Mutating a nanobody against a Paracoccus OB-fold protein

The target is an OB-fold nucleic acid binding domain-containing protein from Paracoccus.

Target sequence: MLYCPLPGRRRHPLHAPADTGAGDWSGFEDELTSLDATITDLALSGRNPSLQVRARDGLNWTIELVSRDRMLSAGLTERLAAPGDAVSVTGRLSRNTSDTHIKALRLTIAGRAFELFPEELAEG

Starting nanobody, numbered sequentially along the chain: QVQLVESGGGLVQAGGSLRLSCAASGRTDSISIVGWFRQAPGKEREIVGAINLSPGLIYYADSVRGRVTISRDYAQNTVYLQMNSLKPEDTAVYYCAASVERTNRLKKSPEEYDYWGQGTQVTVSS

Here is the predicted structure of the unmutated complex.
């Protein structure tokens, strides 16, 4: 039996599940792909920021974004995007062919470009 | 069955721009992907980029990314290749091609395309 002598010595649980949405490309194709669409919903707060967009053929796509810190560094905030805005997404498709999901490297919203992973594009 | 006709080629100075068009006619409802290819003298035909008509995903080859844009006019069954910041290395015959395969994977080899245009020459002078 291991004793824990002091309640105040408990370490905070520092470990949370890894943020699988930021910097993890393992489930995505290497090929860069672009899509022009219209924003239908935004979930920019929280742990897994995303956009929902509608392509011209009517299909909904999930656009995986980055952590809030990286979004702020790229200059993307809730004030710069709204449902109904045109968006151009450049990113990598999910390897799951039944999944309409792009992990974005760059967004252009209302004529403004947001580089979410500038280090990935610069490695070209 | 399907005819593809490229237009818009010509001579342009380095740094200039050209817009190529690929007009499709015939049984165009079978077309799922339109690709742009180019072939320089002494080289193999290479992909420049491609668009699938649904949902409208676009692929660009690394050698041209950032300098070209593919777009389409749904009403006229026409796909465009806008080329900017042209370099002498872009000198080639440019072809459009069409595939009936429905896929979101757009980096395809020439052998995977079902229909081809006659080509249009682009010459970029230094």
């Amino acid at each position: 039996m291991l004793y824990c002598p002091l309640p105040g010595r408990r370490r905070h649980p520092l470990h949370a599940p890894a943020d699988t949405g930021a910097g993890d490309w393992s489930g995505f194709e290497d090929e860069l792909t672009s899509l022009d669409a219209t924003i239908t919903d935004l979930a920019l707060s929280g742990r897994n920021p995303s956009l929902q967009v509608r392509a011209r053929d009517g299909l909904n796509w999930t656009i995986e974004l980055v952590s809030r810190d990286r979004m702020l560094s790229a200059g993307l905030t809730e004030r710069l995007a709204a449902p109904g805005d045109a968006v151009s997404v450049t990113g990598r498709l999910s390897r799951n062919t039944s999944d309409t999901h792009i992990k974005a490297l760059r967004l252009t919203i209302a004529g403004r470009a947001f580089e979410l992973f500038p280090e990935e594009l610069a490695e070209g | 069955q399907v005819q593809l006709v490229e237009s818009g080629g010509g001579l342009v100075q380095a740094g200039g721009s050209l817009r190529l068009s690929c007009a499709a006619s015939g049984r165009t409802d079978s077309i799922s992907i339109v690709g742009w290819f180019r072939q320089a003298p002494g080289k193999e035909r290479e992909i420049v980029g491609a668009i699938n008509l649904s949902p409208g995903l676009i692929y660009y080859a690394d050698s041209v990314r950032g300098r070209v844009t593919i777009s389409r006019d749904y009403a006229q069954n026409t796909v465009y290749l806008q080329m900017n910041s042209l370099k002498p290395e872009d000198t080639a015959v440019y072809y459009c091609a069409a595939s009936v395969e429905r896929t979101n994977r757009l980096k395809k080899s020439p052998e995977e395309y079902d229909y081809w245009g006659q080509g249009t020459q682009v010459t970029v002078s230094s």

Every structure and binding effect described here is a computer prediction, and none is a measurement.

The first step makes G56L and L57R in the binder's CDR2 loop. With both in place, predicted binding is far weaker than for the starting design, our baseline. The binder's Leu57 normally rests against the target's Thr33, Leu35, Trp61 and Leu93, a largely hydrophobic patch, while Gly56 only grazes the target's Ser34 and Leu35. The variant has no reliable binding pose. A charged arginine probably suits that patch poorly, though losing the flexible glycine next door could also matter.

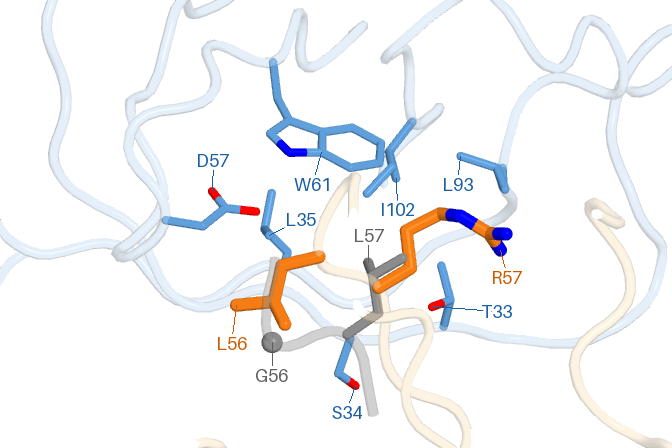
L57R and G56L near the target's Thr33, Leu35, Trp61 and Leu93, with old side chains in gray, new ones in orange and target residues in blue. In every panel, a dashed line is a polar contact in that particular model; some don't hold up in repeat predictions, and the text doesn't count them.

Next, L57S and I58N, when placed in the baseline, shift predicted binding very unfavorably. The model cannot settle on how this variant docks. Serine is too short and polar to cover the surface that leucine does. The binder's Ile58 hydrogen bonds to the target's Ser34 from backbone to backbone, which asparagine could do in principle, so Leu57 is the likelier source of the loss.

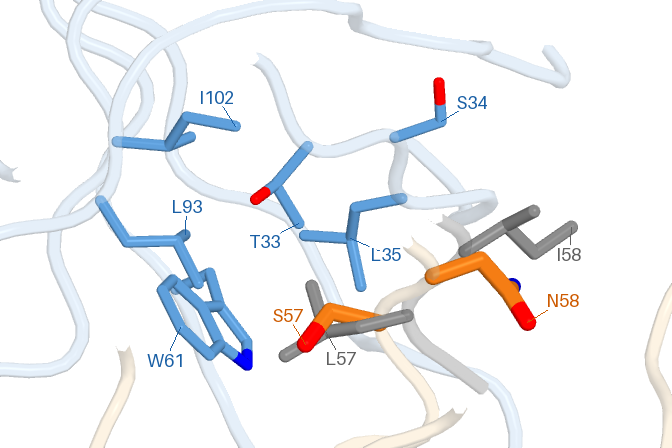
L57S and I58N with the target's Thr33, Ser34, Leu35, Trp61 and Leu93.

If we introduce L57K along with L106F and K107T in CDR3, we see much looser predicted binding. In the baseline, the binder's Leu106 and Lys107 both use their backbones to hydrogen bond to the target's Glu31, and Lys107 also leans against it. The variant yields no trustworthy pose. Lysine brings a charge to the hydrophobic patch, but with both loops altered we cannot separate their effects.

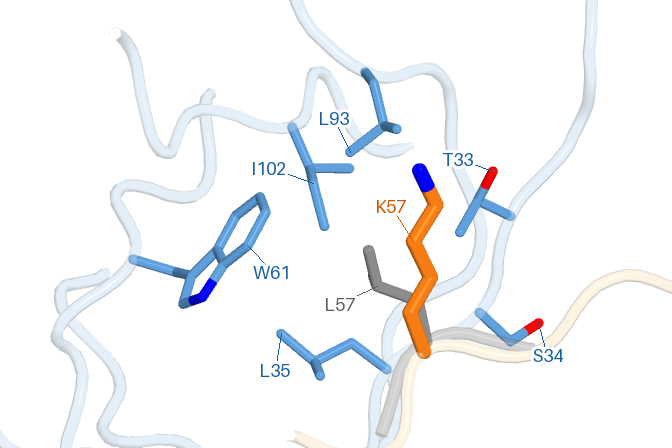
L57K near the target's Leu35, Trp61 and Leu93, with the variant laid onto the earlier design's pose.

Modelled binding after the single CDR2 mutation S54Y deteriorates sharply. The binder's Ser54 sits snugly against Asp57 in a target loop and hydrogen bonds to it, whereas tyrosine hardly reaches that residue. Both side chains end in a hydroxyl, but tyrosine holds it at the far end of a bulky ring. This suggests that the position favors something small.

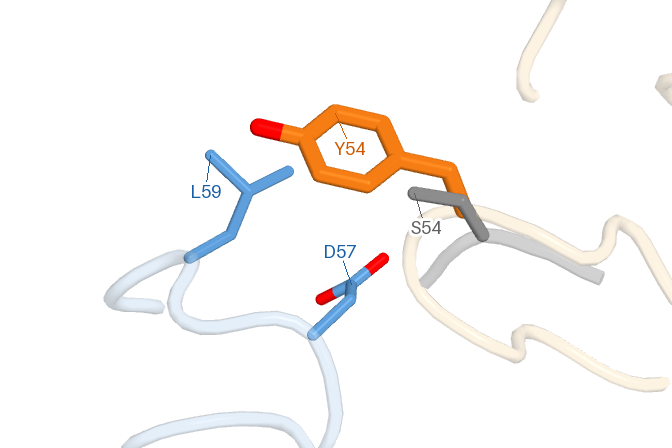
S54Y beside the target's Asp57 and Leu59.

The variant carrying G56A, L57G and the CDR3 mutation N104D is predicted to engage the target far less strongly than the baseline does. No dependable complex emerges. Glycine removes the Leu57 side chain altogether, and aspartate puts a negative charge where the binder's Asn104 brushes the target's Glu31, Trp61 and Leu93. Every variant lacking Leu57 has now lost its pose, which points to that leucine as an anchor, although it is never changed alone.

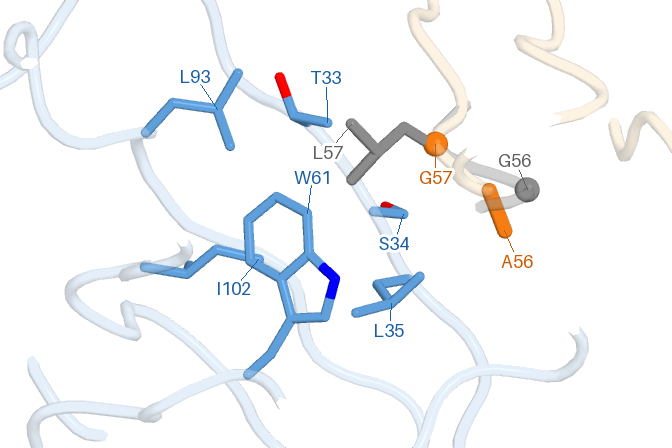
L57G and G56A near the target's Thr33, Leu35, Trp61 and Leu93, with the variant laid onto the earlier design's pose.

Engineered into the baseline, Y59W in CDR2 and R105Q in CDR3 loosen predicted binding. The binder's Trp59 lies against the target's Glu31 as tyrosine did, and adds a hydrogen bond to it. The binder's Arg105, however, had pressed against the target's Glu29, formed a salt bridge with it and hydrogen bonded to the backbone of the target's Ser94. Glutamine manages only a hydrogen bond to Glu29. Giving up arginine's charge and reach plausibly outweighs whatever tryptophan adds.

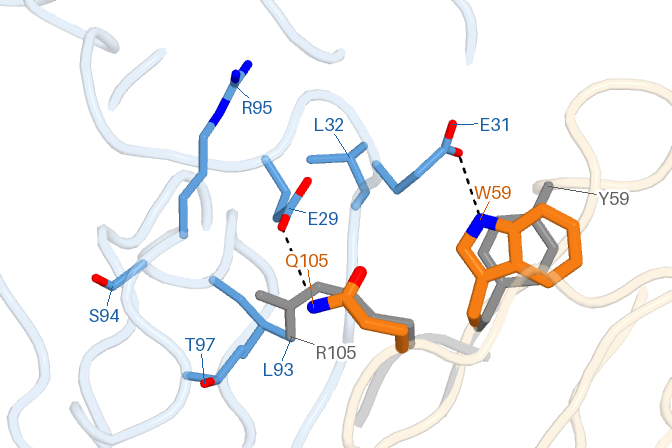
R105Q and Y59W with the target's Glu29, Glu31 and Ser94.

With S54D and I58L in place, computed binding is much weaker than for the baseline. The binder's Leu58 keeps the backbone hydrogen bond to the target's Ser34 and adds side chain contact there, so it looks harmless. The binder's Asp54 still touches the target's Asp57, but serine's hydrogen bond gives way to two negative charges side by side. That repulsion is the more likely cause.

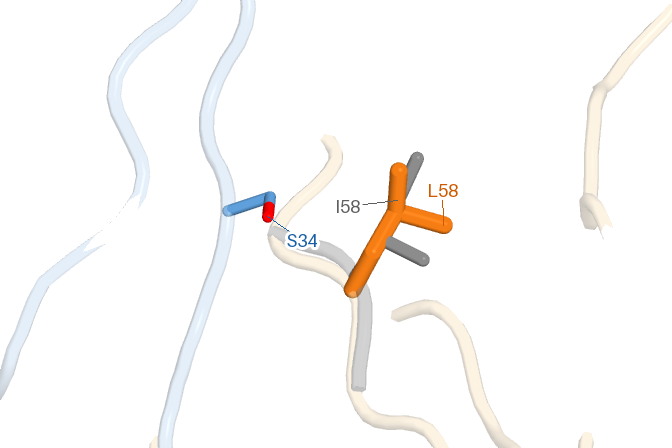
I58L next to the target's Ser34.

P55V, I58L and the CDR3 mutation E101P, placed together in the baseline, move predicted binding a long way in the unfavorable direction. The binder's Pro55 had nestled against the target's Leu35 and Trp61, while its Glu101 had no consistent contact. The variant's pose is too uncertain to interpret. A branched valine or a new proline could each reshape a loop, but the contacts do not tell us which mutation is responsible.

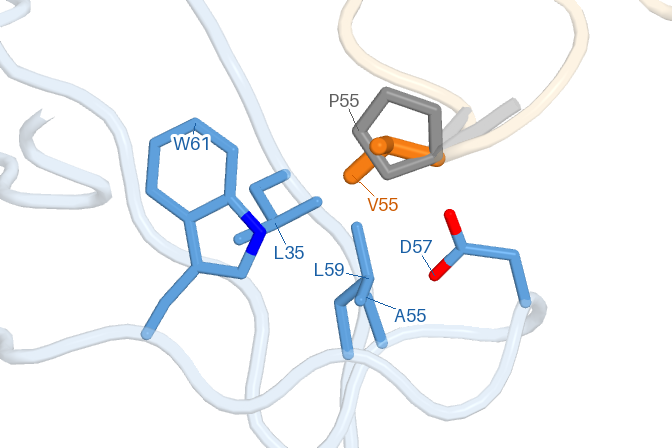
P55V among the target's Leu35, Ala55, Asp57, Leu59 and Trp61.

If we introduce K108Y in CDR3, we see tighter predicted binding. The binder's Lys108 makes no lasting contact, but tyrosine lays its ring against the target's Glu31 and hydrogen bonds to the target's Glu29. A rigid ring with a polar tip seems to suit these glutamates better than a flexible positive chain.

The rest of the loop responds too. The binder's Asn104 gains a hydrogen bond to the backbone of the target's Thr97, and Arg105 now touches Thr97 and bonds to the backbone of the target's Asn96. The binder's Pro55 loses contact with the target's Leu35. K108Y is carried forward as the new baseline.

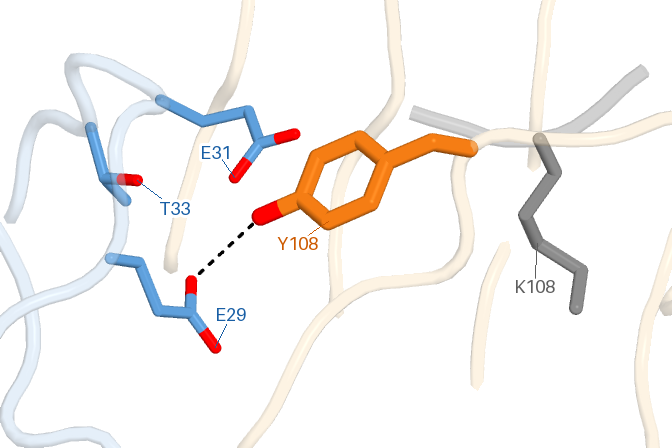
K108Y with the target's Glu29, Glu31 and Thr33.

Predicted binding after Y59D falls steeply. The binder's Tyr59 rests its ring on the target's Glu31, and with aspartate there the model finds no convincing pose. The mutation both removes the ring and brings an acid up to another acid, and either could account for the drop.

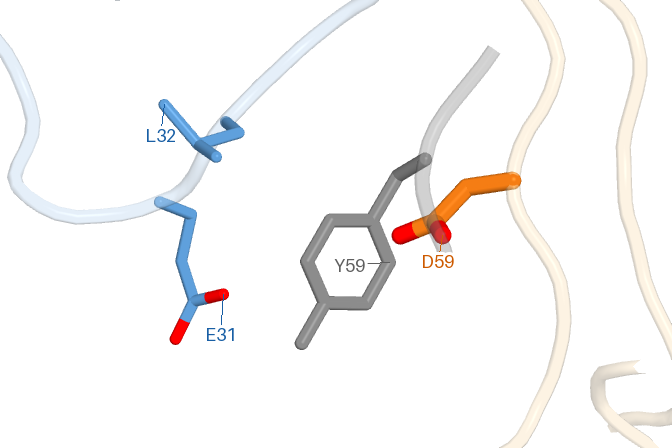
Y59D beside the target's Glu31 and Leu32.

The variant with I33T in CDR1 and N52H and P55A in CDR2 is expected to engage the target more strongly than the baseline does. Binder positions 33 and 52 make no persistent contact before or after. Alanine gives up proline's contact with the target's Trp61 and only skims the target's Leu35, Ala55, Arg56 and Asp57. Meanwhile the binder's Ser54 settles against that Asp57, and Tyr108 against the target's Glu29. The loops may be seating better, but the contacts cannot credit any one mutation. All three join the baseline.

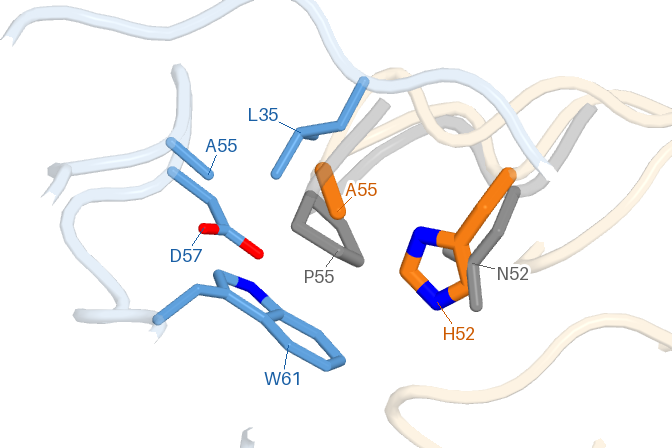
P55A and N52H with the target's Leu35, Ala55, Asp57 and Trp61.

Engineered into this baseline, S54G and Y59H tighten predicted binding. Glycine gives up the binder's Ser54 hydrogen bonds and packing with the target's Asp57, and only lightly touches it and Arg56, so serine's bonds are evidently dispensable here. The binder's His59 keeps a ring against the target's Glu31 and adds a hydrogen bond to the backbone of the target's Leu32. The binder's Tyr108 also gains a hydrogen bond to the target's Thr33. Histidine's new bond is an appealing explanation, though extra flexibility from glycine may contribute. Both mutations are kept.

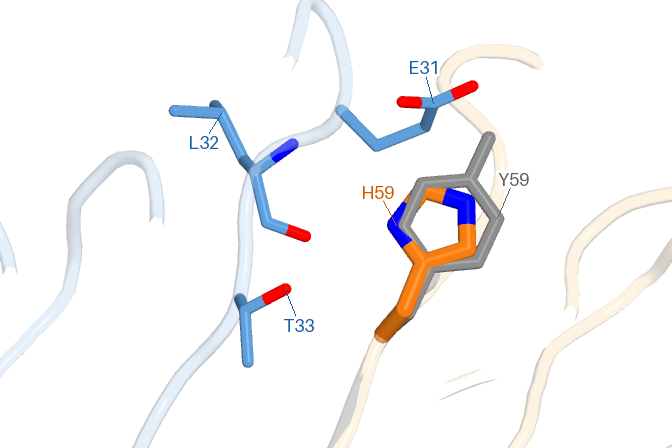
Y59H with the target's Glu31, Leu32 and Thr33.

With G54S and Y108K in place, both returns to starting residues, predicted binding is far weaker than for the baseline. The restored serine makes only glancing contact, as glycine did, and the binder's Ala55 loses its backbone hydrogen bond to the target's Asp57. The binder's Lys108 touches the target's Glu31 and forms a salt bridge with it, but tyrosine's contacts with the target's Glu29 and Thr33 are gone. Given the earlier K108Y result, losing tyrosine probably matters, and a salt bridge does not rescue the pair.

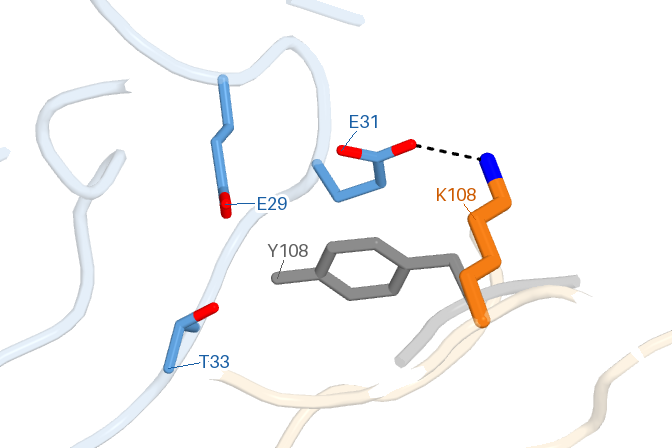
Y108K with the target's Glu29, Glu31 and Thr33.

H59K, when placed in the baseline, shifts modelled binding very unfavorably. The binder's His59 lies on the target's Glu31 and bonds to the backbone of its Leu32, while the lysine variant has no credible pose. A positive charge looks like a natural partner for glutamate, yet lysine and aspartate both fare badly here. Tyrosine, tryptophan and histidine all keep the contact with Glu31, which suggests that a flat ring matters more than charge.

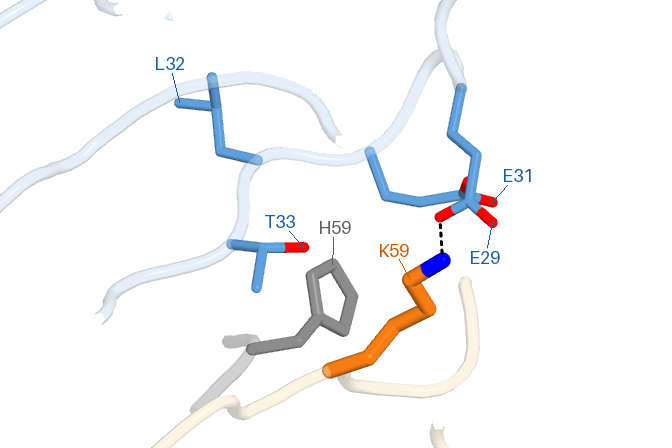
H59K near the target's Glu29, Glu31, Leu32 and Thr33.

If we introduce R105K and L106V, we see looser predicted binding. In this baseline the binder's Arg105 lies against the target's Trp61, Leu93 and Thr97, and hydrogen bonds to the backbones of its Ser94, Asn96 and Asp99. Lysine retains only the Ser94 bond and the Thr97 contact. Valine at binder position 106 stays peripheral, like leucine, and the binder's Asn104 picks up contact with the target's Trp61 and Thr100. Since lysine keeps the charge, the loss likely reflects arginine's broad, flat tip, which can donate hydrogen bonds in several directions.

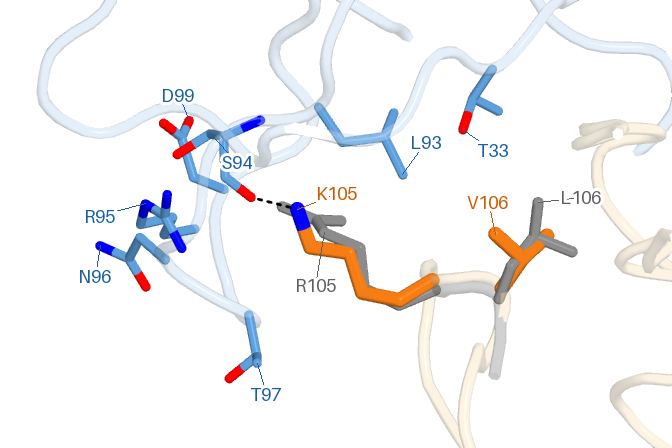
R105K and L106V with the target's Leu93, Ser94, Asn96, Thr97 and Asp99.

The best design overall is therefore the baseline reached with S54G and Y59H, which also carries I33T, N52H, P55A and K108Y. It is predicted to bind far better than the starting nanobody, and its interface is modelled with confidence.

Final sequence: QVQLVESGGGLVQAGGSLRLSCAASGRTDSISTVGWFRQAPGKEREIVGAIHLGAGLIHYADSVRGRVTISRDYAQNTVYLQMNSLKPEDTAVYYCAASVERTNRLKYSPEEYDYWGQGTQVTVSS

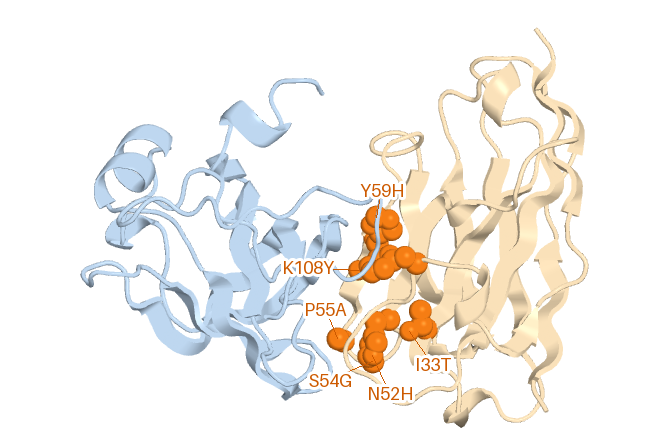
The whole final complex, with the target in pale blue, the binder in pale orange and side chains that differ from the start as orange spheres.

For this target, the predictions favor a binder with leucine at position 57, covering the target's Thr33, Leu35, Trp61 and Leu93, next to a backbone pairing between binder residue 58 and the target's Ser34. They favor rings near the target's glutamates, with His59 against Glu31 and Tyr108 reaching Glu29, Glu31 and Thr33. They also favor arginine at binder position 105, which joins Asn104 in bonding to the backbone of the target's loop around Thr97. Small, uncharged residues suit binder positions 54 and 55, beside the target's Asp57. The framework contributes as well, with the binder's Arg65 on the target's Leu32 and its Tyr74 bonded to the target's Arg56.

The predictions disfavor bulk or a negative charge at binder position 54, aspartate or lysine at 59 and, on the evidence of combined mutations, charged or tiny residues at 57 and substitutes for Arg105. Although this face of the target is acidic, lysine is no shortcut, and side chains that fit its shape and offer well-placed hydrogen bonds are predicted to do better.